# Side-chain swaps in a nanobody against a PTS transporter subunit

The target was the PTS lactose/cellobiose transporter subunit IIA from Anaerococcus.

Target sequence: MNNLEEICMQLITFAGSAKSSYIEAMTQARYGELDRARDLISKGKDAYSKCHEIHQQMFTENFNLDESMKTILLVHAEDQMMASETICILAEEIIKSYERIINLENKGES

Starting nanobody, numbered sequentially along the chain: QVQLQESGGGLVQAGGSLRLSCAASGSTFPFEGMGWYRQAPGKQREFVAISYLGRLVYAGSVKGRFTISRDNAKNTVYLQMNSLEPEDTAVYYCNVLVRGLAYWGQGTQVTVSA

In silico complex, binder last:
């Protein structure tokens, strides 16, 4: 049985993996690699789905939250999950923006 | 670019010991987390241990047998694995956290024979 600290570290780690993928997606899109960028979004969403699975365990487990450090770590895990969701939304918008930029550049060449 | 160099894996008999190391570089920001996950064939990657913001956290299955430590001057995390069992056989992945981003090593094979 996993304790709360193990669960929080897994949430933080997989949220961080998702964020890493989303940030690299935006970098690839900036360099015109739109298909690679979309693959990285998908990879980040896969990592985030592990967060979602692990997060649901918290609602089915009976955890003791009377230690201040465990509460701080839980709050931090939740804010990292929220940040990852937000970065995914922004990364998708950035990819759409670069797609428009590339299309405009191609029209200017014709 | 964050770079991770893992070492120390290999073949060992049950009851034996191994020490894994992972050196991290490529960031001017502190590595807030350094730790290990593992993945056995046909299984999902599972948490082993991490040093995170000065706190040591272990999976229940390894507590008492594995010890994590780090050398901050070298940005290197170590996993001392004692009393190894065949069930510890897996690819062990270094994991670091910096600025809320996670980075993974290529993995090092640990094989524990009966």
């Amino acid at each position: 049985m996993n304790n709360l600290e193990e669960i929080c570290m897994q949430l933080i780690t997989f949220a961080g993996s998702a964020k890493s993928s989303y940030i690299e997606a935006m970098t690839q899109a900036r360099y015109g690699e739109l298909d690679r960028a979309r693959d990285l979004i998908s990879k980040g969403k896969d990592a985030y789905s592990k967060c979602h699975e692990i997060h649901q365990q918290m609602f089915t487990e009976n955890f003791n939250l009377d230690e201040s450090m465990k509460t701080i770590l839980l709050v931090h895990a939740e804010d990292q999950m929220m940040a990852s969701e937000t970065i995914c939304i922004l990364a998708e918008e950035i990819i759409k923006s670069y797609e428009r930029i590339i299309n405009l550049e191609n029209k200017g060449e014709s | 670019q964050v770079q991770l160099q893992e070492s120390g894996g290999g073949l060992v008999q049950a009851g034996g010991s191994l020490r894994l190391s992972c050196a991290a570089s490529g960031s001017t920001f502190p590595f807030e987390g350094m730790g290990w996950y593992r993945q056995a064939p046909g299984k999902q990657r599972e948490f082993v241990a991490i040093s995170y913001l000065g706190r040591l956290v272990y999976a229940g299955s390894v507590k008492g047998r594995f010890t994590i430590s780090r050398d901050n001057a070298k940005n290197t995390v170590y996993l001392q694995m004692n009393s190894l069992e065949p069930e510890d056989t897996a690819v062990y992945y270094c994991n670091v956290l910096v600025r809320g981003l996670a980075y993974w090593g290529q993995g090092t094979q640990v094989t524990v024979s009966a």

The structures were computed, not measured, so take every effect on binding as a prediction.

## 1. Aspartate in place of Tyr58

Here aspartate in place of the binder's Tyr58 kept predicted binding steady. This CDR2 position only grazed the target's Glu6 with either side chain, which may be why trading a ring for a negative charge mattered so little. The starting nanobody remained the best design so far.

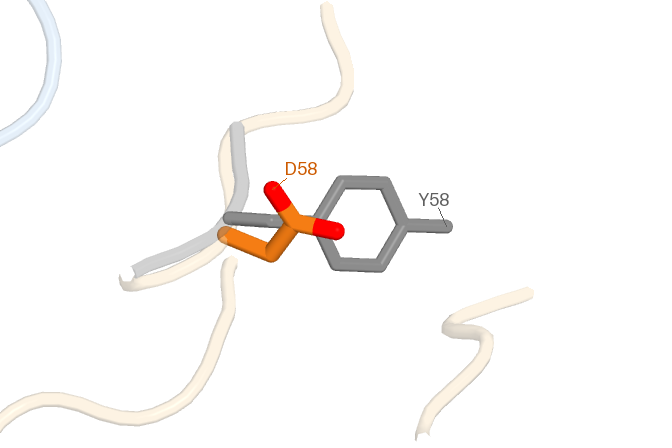
Aspartate in place of Tyr58, with the old side chain gray and the new one orange; target residues, blue in other close-ups, are too distant to appear. Throughout, dashed lines are the polar contacts of just the one model drawn; the text counts only contacts that most of the models share.

## 2. Glutamate in place of Tyr52

As a result of glutamate in place of Tyr52, predicted affinity increased. The tyrosine, in CDR2, had rested against the target's Met9, Ile12, Leu73 and His76 and hydrogen-bonded to that histidine. Glutamate kept only Met9, while the binder's Arg55 reached Met9 too and its Trp104 met the target's Phe14.

So the position lost contacts, yet the design improved. Perhaps a flexible acid suited the surroundings better, or helped to position Arg55. Glu52 was carried forward.

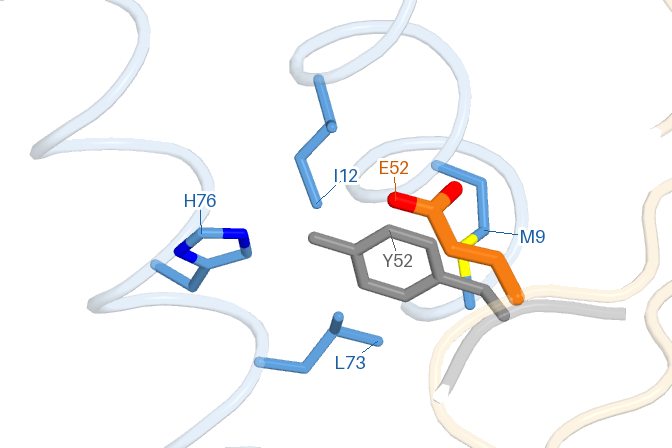
Glutamate in place of Tyr52, with the target's Met9, Ile12, Leu73 and His76.

## 3. Phenylalanine in place of Ile50

With phenylalanine in place of Ile50, the computed affinity moved downward. Both side chains lay against the target's Met9 from CDR2. The binder's Phe47 gained contact with Met9 and its Asn95 hydrogen-bonded to the target's Thr13, but the contacts just gained by Arg55 and Trp104 disappeared. The larger ring may have crowded its neighbours, and Ile50 stayed.

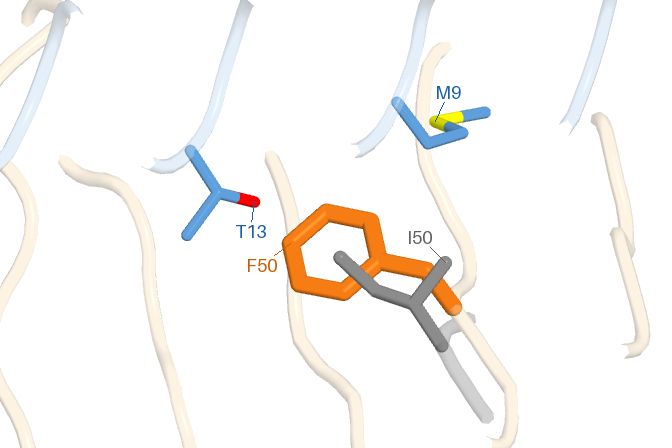
Phenylalanine in place of Ile50, beside the target's Met9 and Thr13.

## 4. Aspartate in place of Tyr103

The candidate with aspartate in place of Tyr103 was predicted to bind about as strongly as the best design so far. This CDR3 tyrosine had only brushed the target's Ser20, and aspartate found no lasting partner, so there was apparently little to lose. The binder's Arg55 also slipped off the target's Met9. The swap was not kept.

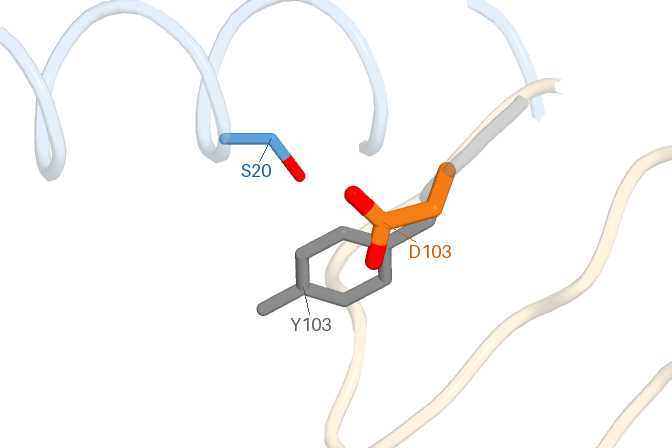
Aspartate in place of Tyr103, near the target's Ser20.

## 5. Lysine in place of Ala59

Here lysine in place of Ala59 raised predicted binding. Before and after, this CDR2 residue hardly reached the target's Glu6, so the contacts did not explain the gain. A positive charge near that acid was one possibility, and a longer side chain was another. Lys59 joined Glu52 in the best design so far.

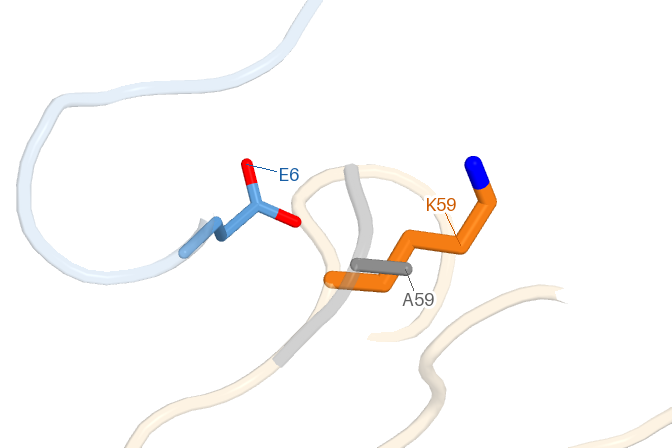
Lysine in place of Ala59, near the target's Glu6.

## 6. Alanine in place of Leu101, threonine in place of Ala102

As a result of alanine in place of Leu101 and threonine in place of Ala102, modelled affinity increased. Both sat in CDR3. The shorter Ala101 held on to the target's Lys19 and Ser20 but gave up Ile23. Thr102 preserved the backbone hydrogen bonds to the target's Gly16 and Ser20, leaned on Thr13, and bonded to that residue's backbone through a hydroxyl that alanine lacks.

Nearby, the backbone bond to the target's Lys19 passed from the binder's Gly100 to Arg99. Both swaps were kept, though this candidate alone could not separate their effects.

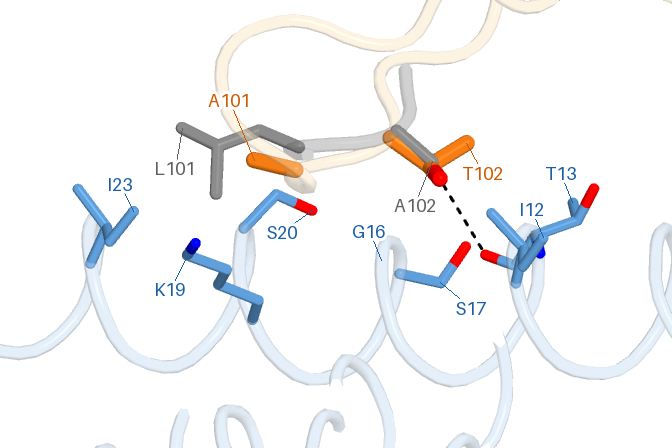
Alanine in place of Leu101 and threonine in place of Ala102, with target residues including Thr13, Gly16, Lys19, Ser20 and Ile23.

## 7. Leucine in place of Ala101

With leucine back in place of Ala101, the predicted affinity hardly moved. Leucine regained the target's Ile23 and let go of Ser20, while the backbone bond to Lys19 returned to the binder's Gly100. Ala101 stayed, but notice what the comparison suggested: since either residue served here, the previous gain probably came from Thr102.

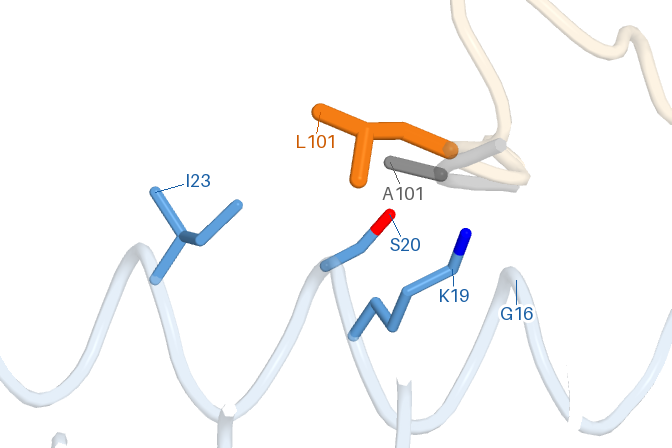
Leucine in place of Ala101, with the target's Gly16, Lys19, Ser20 and Ile23.

## 8. Glutamate in place of Gly100

The candidate with glutamate in place of Gly100 was predicted to bind less strongly. Glycine, in CDR3, had only skimmed the target's Gly16, Lys19 and Gln80, whereas glutamate hydrogen-bonded to His76 and lay against Gln80. Those added contacts did not explain the decline. In this version of the loop, losing glycine's flexibility or partly burying a charge may have cost more than they returned. Gly100 stayed.

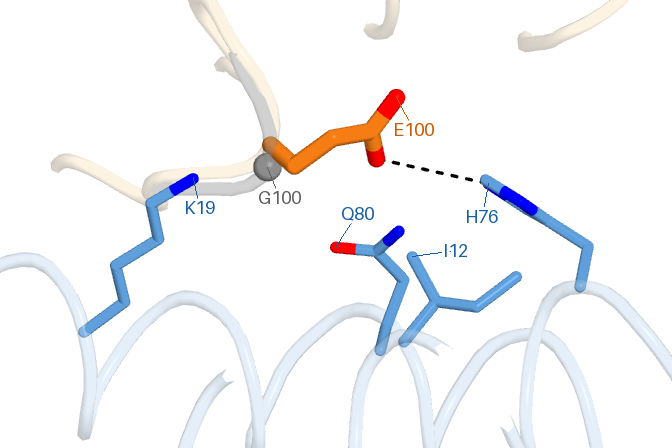
Glutamate in place of Gly100, with the target's Ile12, Lys19, His76 and Gln80.

## 9. Valine in place of Arg55

Here valine in place of Arg55 sharply lowered predicted binding. From CDR2, arginine had formed a salt bridge with the target's Glu5 and stretched along Met9 and Leu73. Valine touched the target's Met9 and Met69, but a short, neutral side chain cannot pair with an acid. Losing the bridge and the reach probably did the damage, and Arg55 was retained.

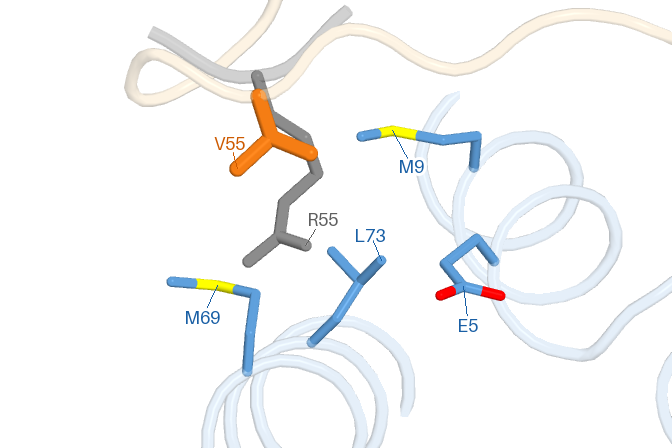
Valine in place of Arg55, with the target's Glu5, Met9, Met69 and Leu73.

## 10. Tyrosines in place of Glu52 and Arg55, aspartate in place of Ala101

As a result of tyrosines in place of Glu52 and Arg55 and aspartate in place of Ala101, predicted affinity decreased steeply. The binder could not be placed reliably on the target, so there were no new contacts to read. Removing the arginine that paired with the target's Glu5 plausibly contributed, but no single swap could be blamed. None was kept.

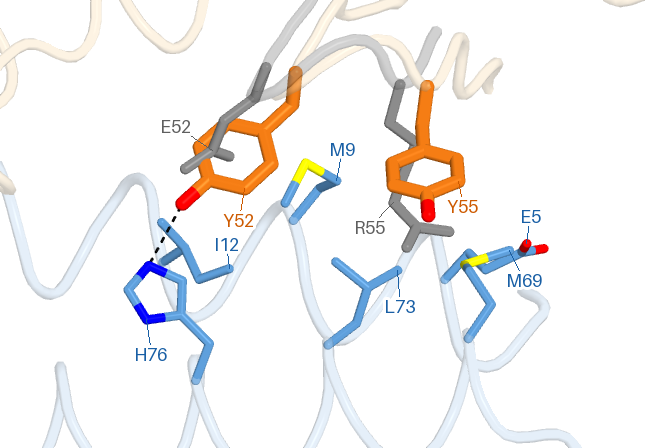
Tyrosines in place of Glu52 and Arg55, with target residues including Glu5, Met9, Leu73 and His76.

## 11. Phenylalanine in place of Glu52

With phenylalanine in place of Glu52, the computed affinity moved far downward. In the best design so far, glutamate only grazed the target's Met9, Ile12 and His76, and the ring settled against all of them. Meanwhile the binder's Gln44 lost a hydrogen bond to the target's Lys50, and Arg55 came off Met9. As with tyrosine, fuller packing seemed a poor substitute for the acid. Glu52 stayed.

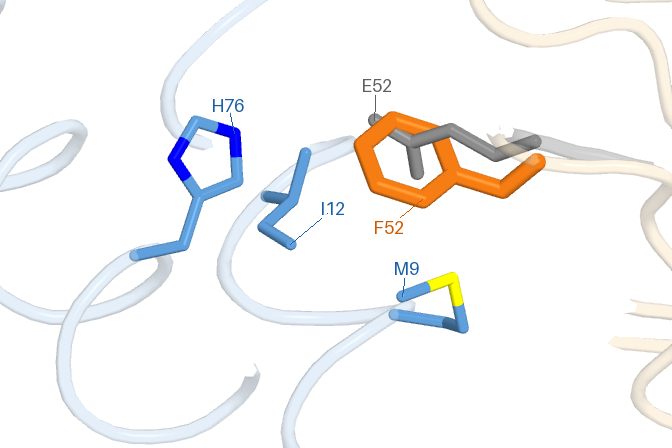
Phenylalanine in place of Glu52, with the target's Met9, Ile12 and His76.

## 12. Lysine in place of Glu52

The candidate with lysine in place of Glu52 was predicted to bind far less strongly. Lysine lay along the target's Met9 and Ile12 and hydrogen-bonded to His76, but the binder's Tyr37 lost its bond to the target's Thr13, and Arg55 again left Met9. Lysine is flexible too, so glutamate's advantage probably involved its negative charge. The swap was dropped.

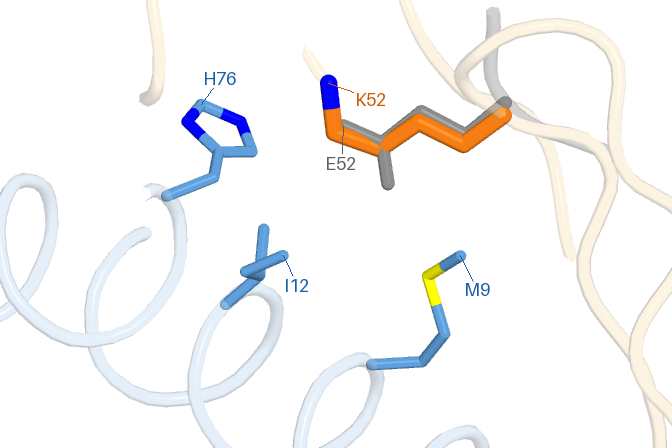
Lysine in place of Glu52, with the target's Met9, Ile12 and His76.

## 13. Proline in place of Leu53, glutamate in place of Gly100, leucine in place of Ala101

Here proline in place of Leu53, glutamate in place of Gly100 and leucine in place of Ala101 together raised predicted binding. Position 53, in CDR2, had no lasting target contact either way. Glu100 rested on the target's His76 and Gln80, hydrogen-bonded to His76, and used its backbone to bond to Lys19. Leu101 recovered the target's Ile23, and Thr102 added a bond to the backbone of the target's Ser17.

Recall that Glu100 alone had hurt and Leu101 alone had been neutral. Proline may have stiffened CDR2, or leucine may have helped seat the glutamate, but neither idea was tested separately. All three swaps were carried forward.

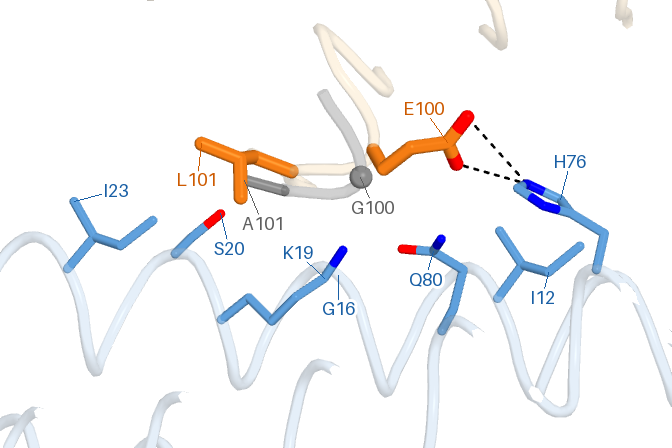
Glutamate in place of Gly100 and leucine in place of Ala101, with target residues including Lys19, Ile23, His76 and Gln80.

## 14. Asparagines in place of Tyr58 and Thr102, serine in place of Tyr103

As a result of asparagines in place of Tyr58 and Thr102 and serine in place of Tyr103, modelled affinity decreased greatly. No trustworthy arrangement of the complex emerged. The tyrosines had been marginal contacts, whereas Thr102 had bonded along the target helix from Thr13 to Ser20. That made its loss the natural suspect, though an unproven one. All three swaps were discarded.

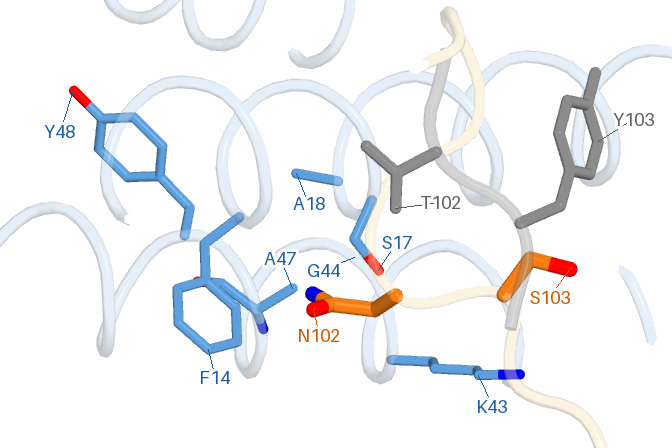
Asparagine in place of Thr102 and serine in place of Tyr103, with the variant laid onto the earlier design's pose and target residues including Phe14, Ser17, Ala18 and Tyr48.

## 15. Leucine in place of Lys59

With leucine in place of Lys59, the predicted affinity stayed about level. Both residues only brushed the target's Glu6. Because a neutral side chain served as well, charge looked a weaker explanation for lysine's earlier gain over alanine, and size may have mattered more. Lys59 remained.

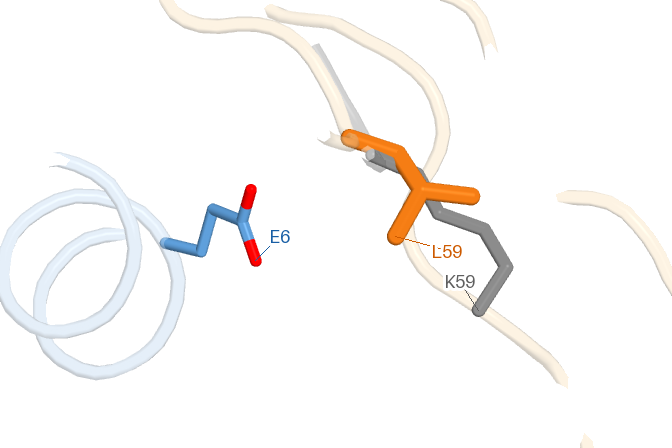
Leucine in place of Lys59, near the target's Glu6.

## 16. Tryptophan in place of Glu52, lysine in place of Arg55, histidine in place of Asn95

The candidate with tryptophan in place of Glu52, lysine in place of Arg55 and histidine in place of Asn95 was predicted to bind less strongly. Trp52 still met the target's Met9, and Lys55 preserved the salt bridge to Glu5 but lost Leu73. In CDR3, His95 pressed on the target's Thr13, which lost its hydrogen bond from the binder's Tyr37. The decline fitted the earlier results for rings at position 52, but any of the swaps could have contributed. None was kept.

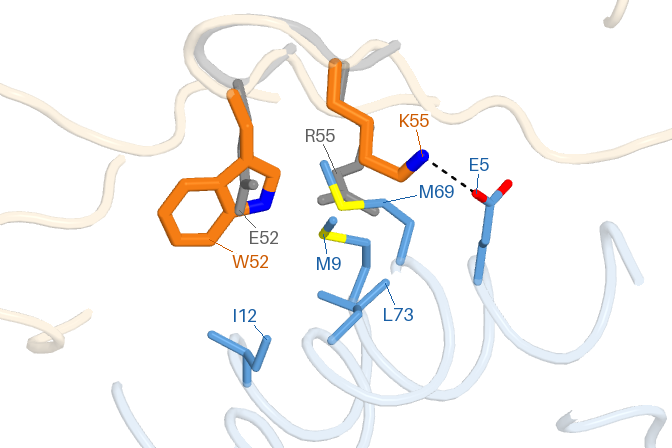
Tryptophan in place of Glu52 and lysine in place of Arg55, with the target's Glu5, Met9, Ile12, Met69 and Leu73.

## 17. Phenylalanine in place of Glu52, lysine in place of Val57

Here phenylalanine in place of Glu52 and lysine in place of Val57 lowered predicted binding. The ring added contact with the target's Ile12, while Lys57, also in CDR2, gave up Glu6 and formed a salt bridge with Glu5. However, the binder's Tyr37 and Thr102 lost their hydrogen bonds to the target's Thr13 and Ser17, respectively. Phe52 had already hurt on its own, so the effect of Lys57 remained open. Neither was kept.

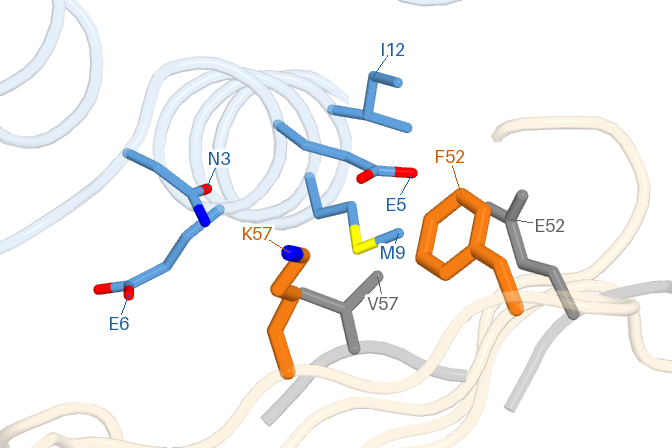
Phenylalanine in place of Glu52 and lysine in place of Val57, with the target's Asn3, Glu5, Glu6, Met9 and Ile12.

## 18. Arginine in place of Asn95, serine in place of Leu101, leucine in place of Tyr103

As a result of arginine in place of Asn95, serine in place of Leu101 and leucine in place of Tyr103, computed affinity decreased sharply. The binder sat differently on the target. Position 101 lost its hold on the target's Lys19 and Ile23, Leu103 had no stable partner, and position 95 now grazed the target's Tyr31 instead of Thr13. Together these CDR3 swaps seemed to disrupt the original fit, and they were dropped.

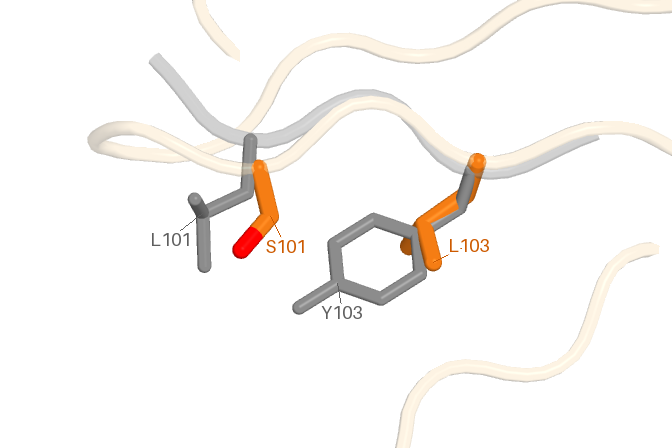
Serine in place of Leu101 and leucine in place of Tyr103, with the old binder laid onto the new pose and no target residue near enough to draw.

## The overall best design and its lessons

Candidate 13 was the best overall, predicted to bind far better than the start, with a confidently modelled interface. It carried Glu52, Pro53, Lys59, Glu100 and Thr102, with the original Leu101 restored.

Final sequence: QVQLQESGGGLVQAGGSLRLSCAASGSTFPFEGMGWYRQAPGKQREFVAISEPGRLVYKGSVKGRFTISRDNAKNTVYLQMNSLEPEDTAVYYCNVLVRELTYWGQGTQVTVSA

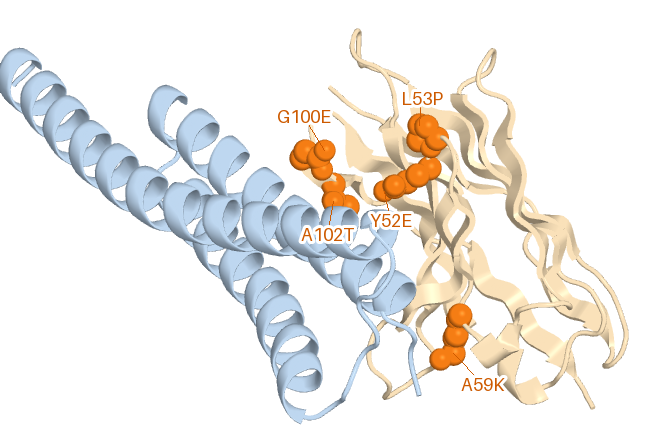
The whole final complex, with the target pale blue, the binder pale orange and the side chains that differ from the start as orange spheres.

So what did this target want from a binder? In CDR2, the predictions favored a long, positive Arg55 opposite the target's Glu5, with the modest hydrophobic Ile50 and Val57 against Met9. At position 52 they favored glutamate, even where other residues touched more of the target. Position 59 accepted lysine or leucine.

In CDR3, they favored threonine at 102, bonding to the target's helical backbone, and either alanine or leucine at 101 against the target's Lys19. Glu100, reaching the target's His76 and Gln80, was favored only in the company of Pro53 and Leu101. The framework aromatics Tyr37, Phe47 and Trp104, never swapped, covered the target helix from Glu6 to Ser17.

The predictions argued against a ring at 50, a ring or a positive charge at 52, and a short, neutral side chain at 55. They also counselled caution with combined swaps that removed Thr102, and with any that cost Tyr37 its hydrogen bond to the target's Thr13.